Redesigning a nanobody against an HTH cro/C1-type domain-containing protein

The starting design is a nanobody that sits against a helix of its target, an HTH cro/C1-type domain-containing protein, and reaches onto nearby loops and a strand. None of these binders has been made or tested, so all structures and binding effects are computed.

Target sequence: MKVINHIKEIREAKGIPQYAMADAVGVSRQTMTAIEKGKYNPSLELSLKIAEYFELPFEEIFYLEGKKK

Starting nanobody: QVQLVETGGGLVQAGGSLRLSCVASGGTSRIIIMGWFRQAPGKERDFVAGIEIRSGKTYYQDSVKGRFTISRDNAKNTVYLQMNSLKPEDTAVYYCKALVRSEYDRPELYYVWGRGTLVTVSS

Residues are numbered sequentially along each chain, without an antibody numbering scheme. The binder's CDR2 loop supplies polar contacts: Glu52 and Tyr59 engage target Lys14, and Lys57 pairs with target Glu55. Ile33 in CDR1 and Phe47 in the framework also rest against that lysine. In CDR3, Leu99 covers the target helix at Glu9, Ile10 and Ala13, Arg101 pairs with target Glu60, and the stretch from Pro107 to Tyr111 meets target Tyr63, His6 and the helix.

Every mutation is in the binder. Each variant is built on and compared with the baseline, the best design so far.

1. Is binding gained or reduced with Y59D/L109Y? Prediction: neither; it is about the same. Asp59 replaces a hydrogen bond to target Lys14 with a salt bridge. Tyr109 hydrogen-bonds to the backbone of target Glu60, but gives up the leucine's contact with Ile10 and backbone hydrogen bond to His6. Gains and losses may cancel, and the starting design remains the baseline.

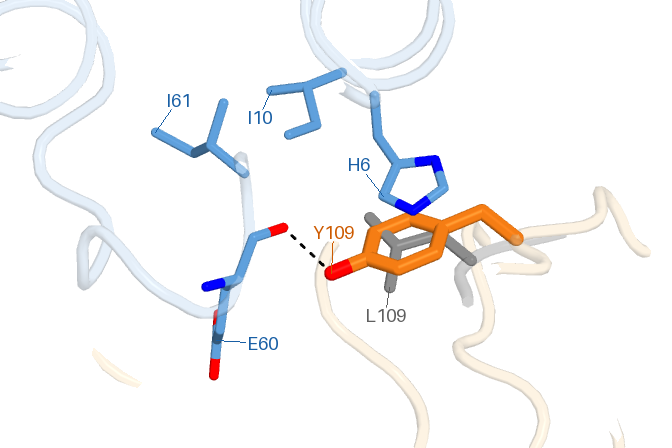
L109Y near target His6, Ile10 and Glu60, with the old side chain gray, the new one orange and target residues blue. In every panel, a dashed line is a polar contact in that particular model; the text goes by what most predictions agree on, which may be fewer bonds.

2. Might the L99R/P107Y variant be expected to bind more poorly? Prediction: yes, far more poorly. In the baseline, these CDR3 residues lie against the target's helix and Tyr63. The variant has no reliable placement, so its contacts are unknown. A long, charged arginine may fit badly over target Ile10 and Ala13, and tyrosine may be too large for the proline's spot.

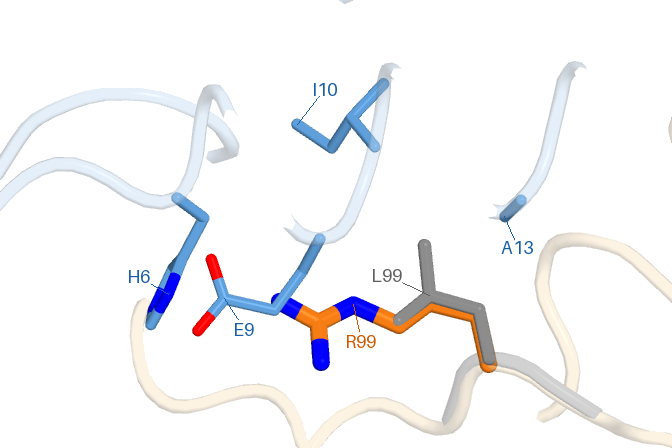
L99R laid onto the earlier design's pose, near target Glu9, Ile10 and Ala13.

3. Does K57R/L109Q hurt binding? Prediction: yes, it hurts, and the pose becomes uncertain. Arginine retains the charge that pairs Lys57 with target Glu55, whereas glutamine puts a polar amide where leucine touched target His6 and Ile10. The latter seems the more disruptive change, though this pair cannot separate them.

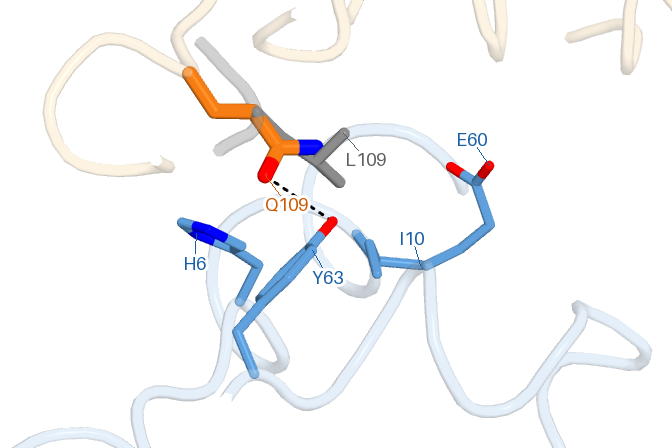
L109Q beside target His6, Ile10, Glu60 and Tyr63.

4. Does the E52W/L109S variant bind less well than the baseline? Prediction: yes, much less well. No convincing pose emerges. Tryptophan cannot reproduce the salt bridge from Glu52 to target Lys14, and serine offers little surface to target His6 and Ile10, so both ends of the interface plausibly suffer.

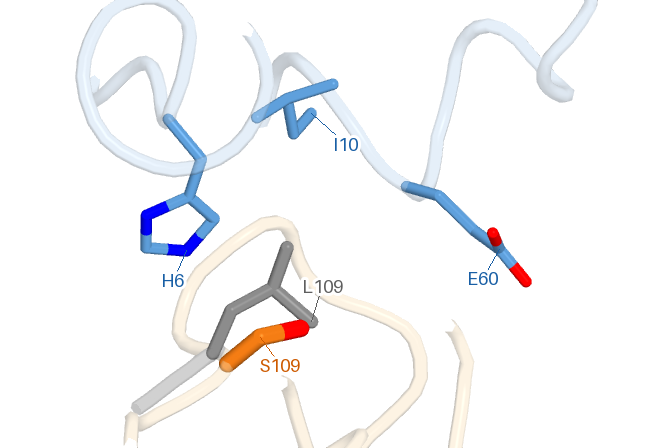
L109S superimposed on the earlier design's pose, near target His6, Ile10 and Glu60.

5. Is binding gained or reduced with I32D/R106K? Prediction: reduced, with no dependable pose. Ile32 in CDR1 only grazes target Leu56 and Glu60, and Arg106 in CDR3 only grazes target Lys68. Such faint contacts explain little, although an aspartate could be unwelcome beside a leucine and another acid.

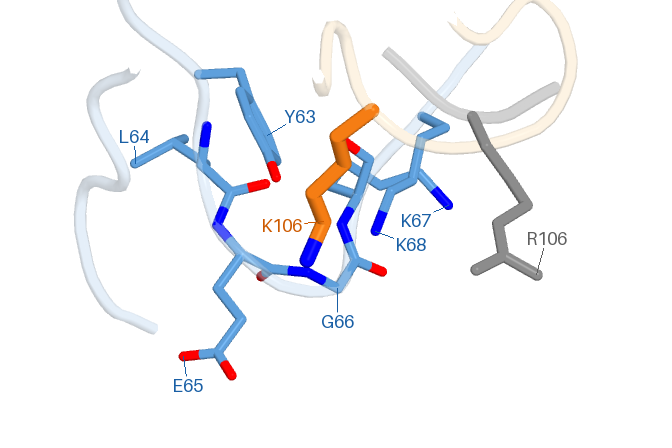
R106K placed on the earlier design's pose, alongside target residues Tyr63 to Lys68.

6. Should we expect E52Q/Y59D to bind more poorly? Prediction: no; it should bind better. The salt bridge to target Lys14 passes from position 52 to Asp59. Gln52 hydrogen-bonds to that lysine and to the backbone of target Glu55, and also rests on Leu56, although binder Leu109 loses its backbone hydrogen bond to His6.

An amide can both donate and accept hydrogen bonds, which may suit this spot between a lysine and a backbone. Since Asp59 brought no net gain in variant 1, the pairing with Gln52 may matter. Both mutations enter the baseline.

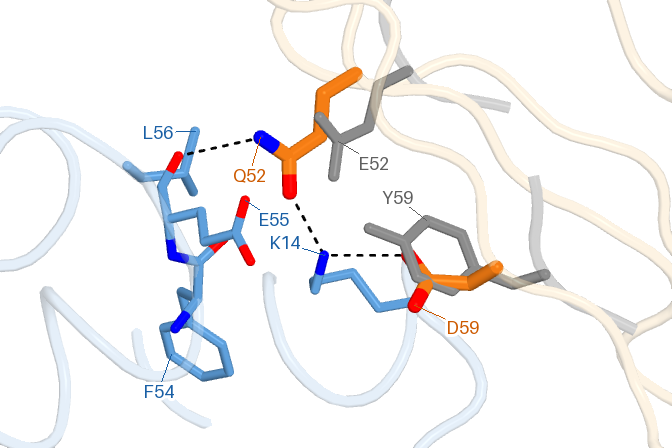
E52Q/Y59D with target Lys14, Phe54, Glu55 and Leu56.

7. Does P107A/E108I weaken binding? Prediction: no, binding is essentially unchanged. Alanine preserves what proline does in this baseline, a backbone hydrogen bond to target His6 and packing against Tyr63. Position 108 merely brushes His6 with either side chain. The proline ring appears dispensable here, but the baseline stays as it is.

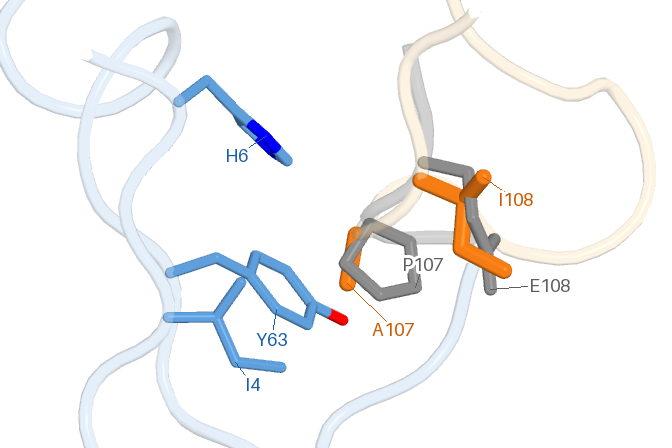
P107A/E108I next to target Ile4, His6 and Tyr63.

8. Does the I32V/D59Q variant bind less well than the baseline? Prediction: yes, less well. The shorter Val32 hardly reaches target Leu56, against which isoleucine now packs. Gln59 still lies along target Lys14 but, being neutral, forms no salt bridge. Either loss could account for the decline.

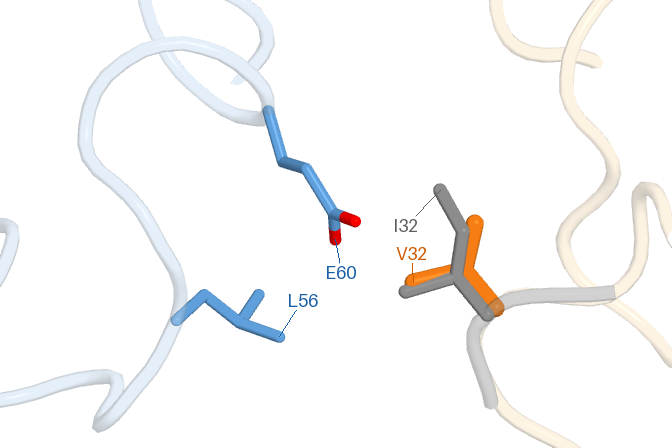
I32V near target Leu56 and Glu60.

9. Is binding gained or reduced with R54Y/P107F? Prediction: greatly reduced, and the pose is in doubt. Arg54 in CDR2 has only a marginal contact with target Glu60, while Pro107 nestles against target His6 and Tyr63. As in variant 2, an aromatic ring at 107 accompanies a large drop. That suggests crowding, though losing the arginine's charge may contribute.

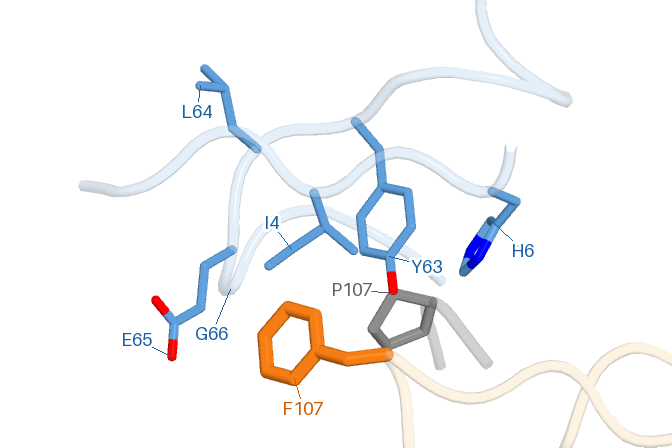
P107F among target Ile4, His6, Tyr63 and Leu64.

10. Might D59Y/P107G be expected to bind more poorly? Prediction: yes, poorer binding is expected. Restoring Tyr59 trades the salt bridge with target Lys14 for a hydrogen bond. Gly107 keeps the backbone bond to target His6, but has no side chain to lay on Tyr63 and may loosen the loop. Binder Leu109 regains its own backbone bond to His6, apparently without making up the difference.

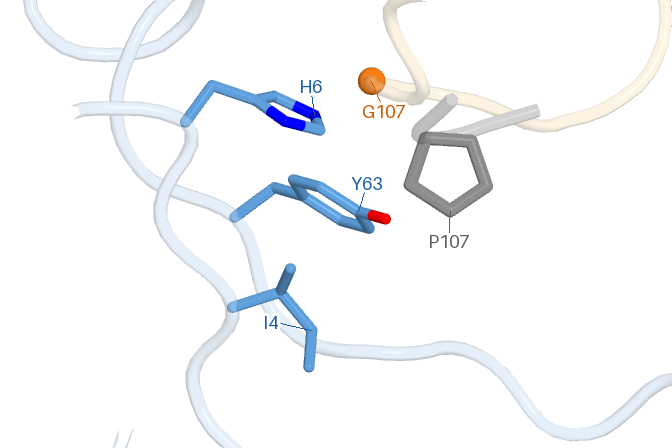
P107G with target Ile4, His6 and Tyr63.

11. Does R106H/P107T hurt binding? Prediction: no, it stays about level. Thr107 maintains the contacts with target His6 and Tyr63 and adds one with Lys67. His106 skims target Tyr63 and Lys67, replacing an arginine that had no stable partner. A compact side chain again seems sufficient at 107, and the baseline is retained.

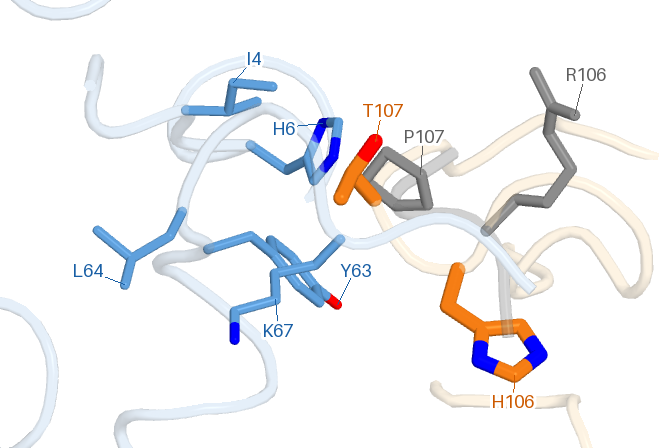
R106H/P107T near target His6, Tyr63 and Lys67.

12. Does the K57E/L109M variant bind less well than the baseline? Prediction: yes, binding is weaker. Reversing the charge at 57 removes a positive group from near target Lys14, but puts an acid against target Glu55. Met109 touches target His6 just as leucine does. The new repulsion is the likelier cause, although it is not tested alone.

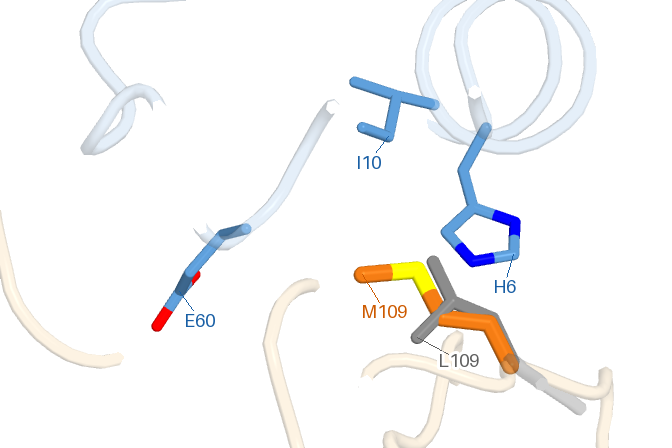
L109M beside target His6, Ile10 and Glu60.

13. Is binding gained or reduced with L109Y/Y111N? Prediction: gained, by a large margin. Where leucine touched only target His6, Tyr109 spreads over His6, Glu9 and Ile10 and hydrogen-bonds to the backbone of Glu60. Asn111 gives up the old tyrosine's hold on target Glu9, while binder Arg106 finds a salt bridge with target Glu65.

Recall that Tyr109 brought no net gain in variant 1, where Tyr111 was still present. The smaller Asn111 may leave it room to settle against the helix, though CDR2 also differs between the two designs. This pair joins the baseline.

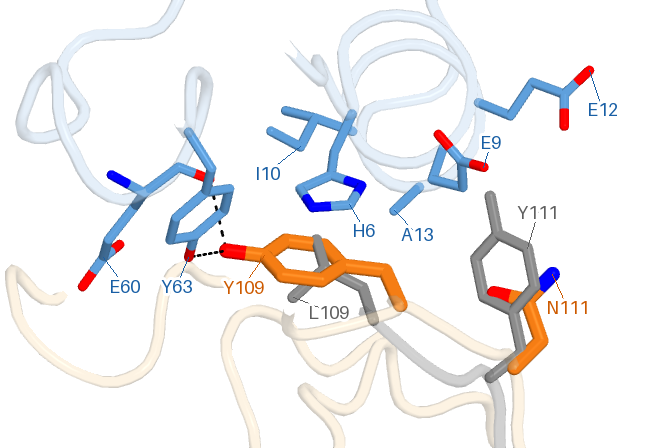
L109Y/Y111N with target His6, Glu9, Ile10, Glu60 and Tyr63.

14. Would I32L/M34T be expected to bind more poorly? Prediction: no; binding should be similar. In CDR1, Leu32 turns glancing contacts with target Leu56 and Glu60 into closer packing and reaches Ile10, but binder Tyr109 loses its contact with that same isoleucine. Position 34 has no lasting target contact either way. One contact seems to substitute for another, and neither mutation is kept.

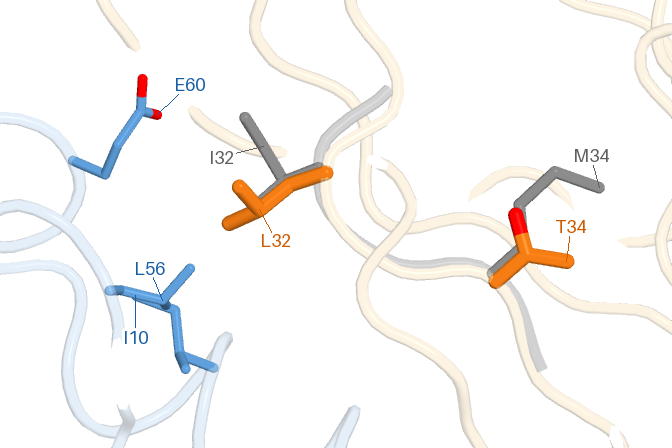
I32L/M34T near target Ile10, Leu56 and Glu60.

15. Does L99D/R101Q hurt binding? Prediction: yes, severely, leaving no trustworthy pose. Arg101 has no consistent partner in this baseline, but Leu99 still covers target Glu9, Ile10 and Ala13. Aspartate would bring negative charge beside a glutamate and onto a nonpolar patch. Together with variant 2, this suggests that position 99 accepts neither charge, although both variants carry another mutation.

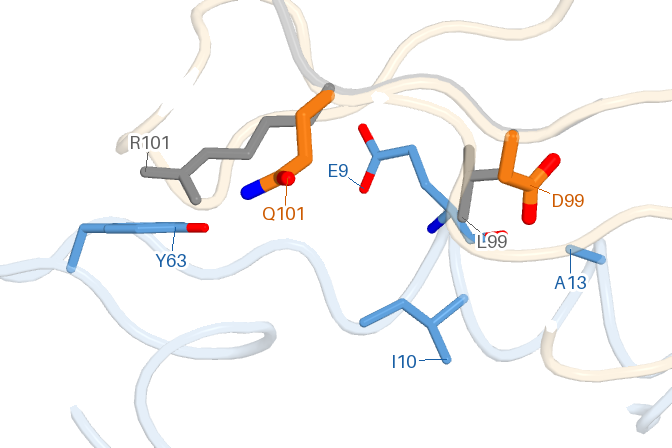
L99D/R101Q overlaid on the earlier design's pose, with target Glu9, Ile10, Ala13 and Tyr63.

16. Does the D105N/R106P variant bind less well than the baseline? Prediction: no, it binds better. Pro106 gives up the salt bridge with target Glu65 and instead packs against Ile4 and Tyr63 on the target's strands. Asn105 touches target Lys69, where aspartate made no regular contact. Nonpolar packing and a stiffer CDR3 may be worth more than the lost ion pair. Both mutations are carried into the baseline.

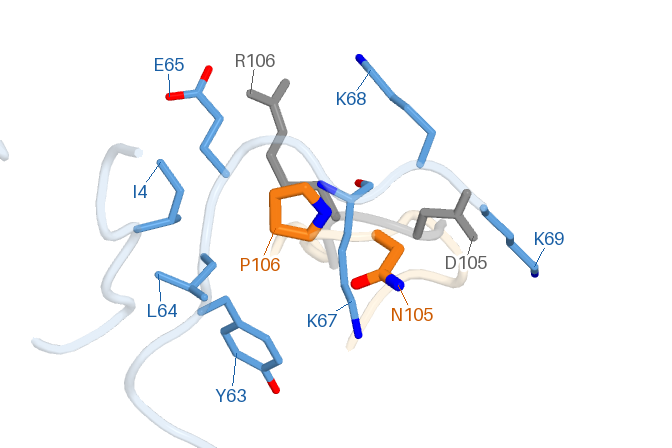
D105N/R106P beside target Ile4, Tyr63, Glu65 and Lys69.

17. Is binding gained or reduced with P107S/Y109L? Prediction: sharply reduced. Ser107 keeps the proline's contacts with target His6 and Tyr63. Leu109, however, touches only His6, losing the tyrosine's packing on target Glu9, Ile10 and Tyr63 and its hydrogen bonds to Tyr63 and the Glu60 backbone. Binder Pro106 also leaves target Tyr63 and meets Lys69. The contacts point mainly to the missing tyrosine, though serine may loosen the loop too. The baseline stands.

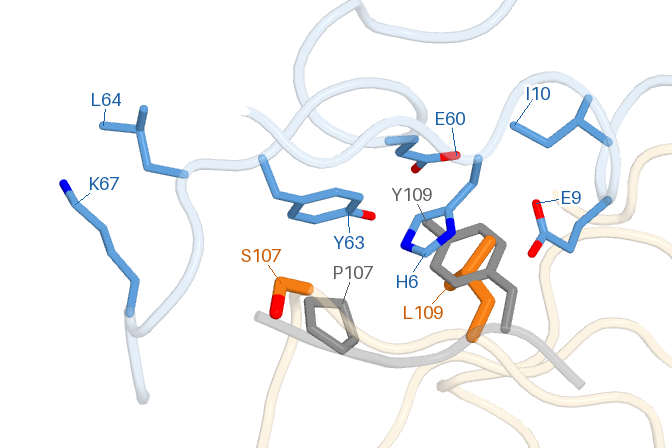
P107S/Y109L among target His6, Glu9, Ile10, Glu60 and Tyr63.

The best design overall is variant 16, which carries E52Q/Y59D/D105N/R106P/L109Y/Y111N. It is predicted to bind far better than the starting nanobody, and its interface is modelled with confidence.

Final nanobody: QVQLVETGGGLVQAGGSLRLSCVASGGTSRIIIMGWFRQAPGKERDFVAGIQIRSGKTDYQDSVKGRFTISRDNAKNTVYLQMNSLKPEDTAVYYCKALVRSEYNPPEYYNVWGRGTLVTVSS

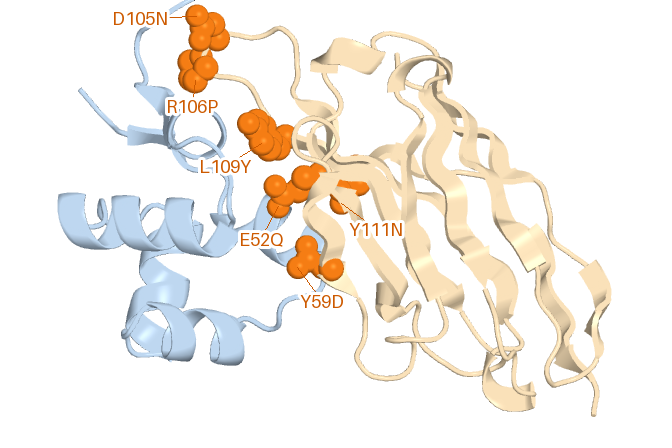
The final complex, with the target pale blue, the binder pale orange and the side chains that differ from the start as orange spheres.

So what does this target want from a binder? Because the mutations come in pairs, preferences at single positions are inferences. Over the target's helix, the predictions favor a nonpolar Leu99 on Ile10 and Ala13, supported by the binder's unchanged Ile33 and Phe47 around Lys14. They favor tyrosine at 109, paired with the smaller Asn111, so that its ring lies on target His6, Glu9 and Ile10 while it hydrogen-bonds to Tyr63 and the Glu60 backbone. Along the target's strands they favor compact side chains, with Pro106 and Pro107 against Tyr63; alanine or threonine at 107 appears tolerable in earlier designs.

In CDR2, the predictions favor complementary polar groups: an acid at 59 for target Lys14, a neutral amide at 52 linking that lysine to the Glu55 backbone, and positive charges at 57 and 54 facing target Glu55 and Glu60. They argue against a charge at 99, an acid at 57 or 32, an aromatic ring or glycine at 107, and replacing Tyr109 with a side chain that covers less of the target.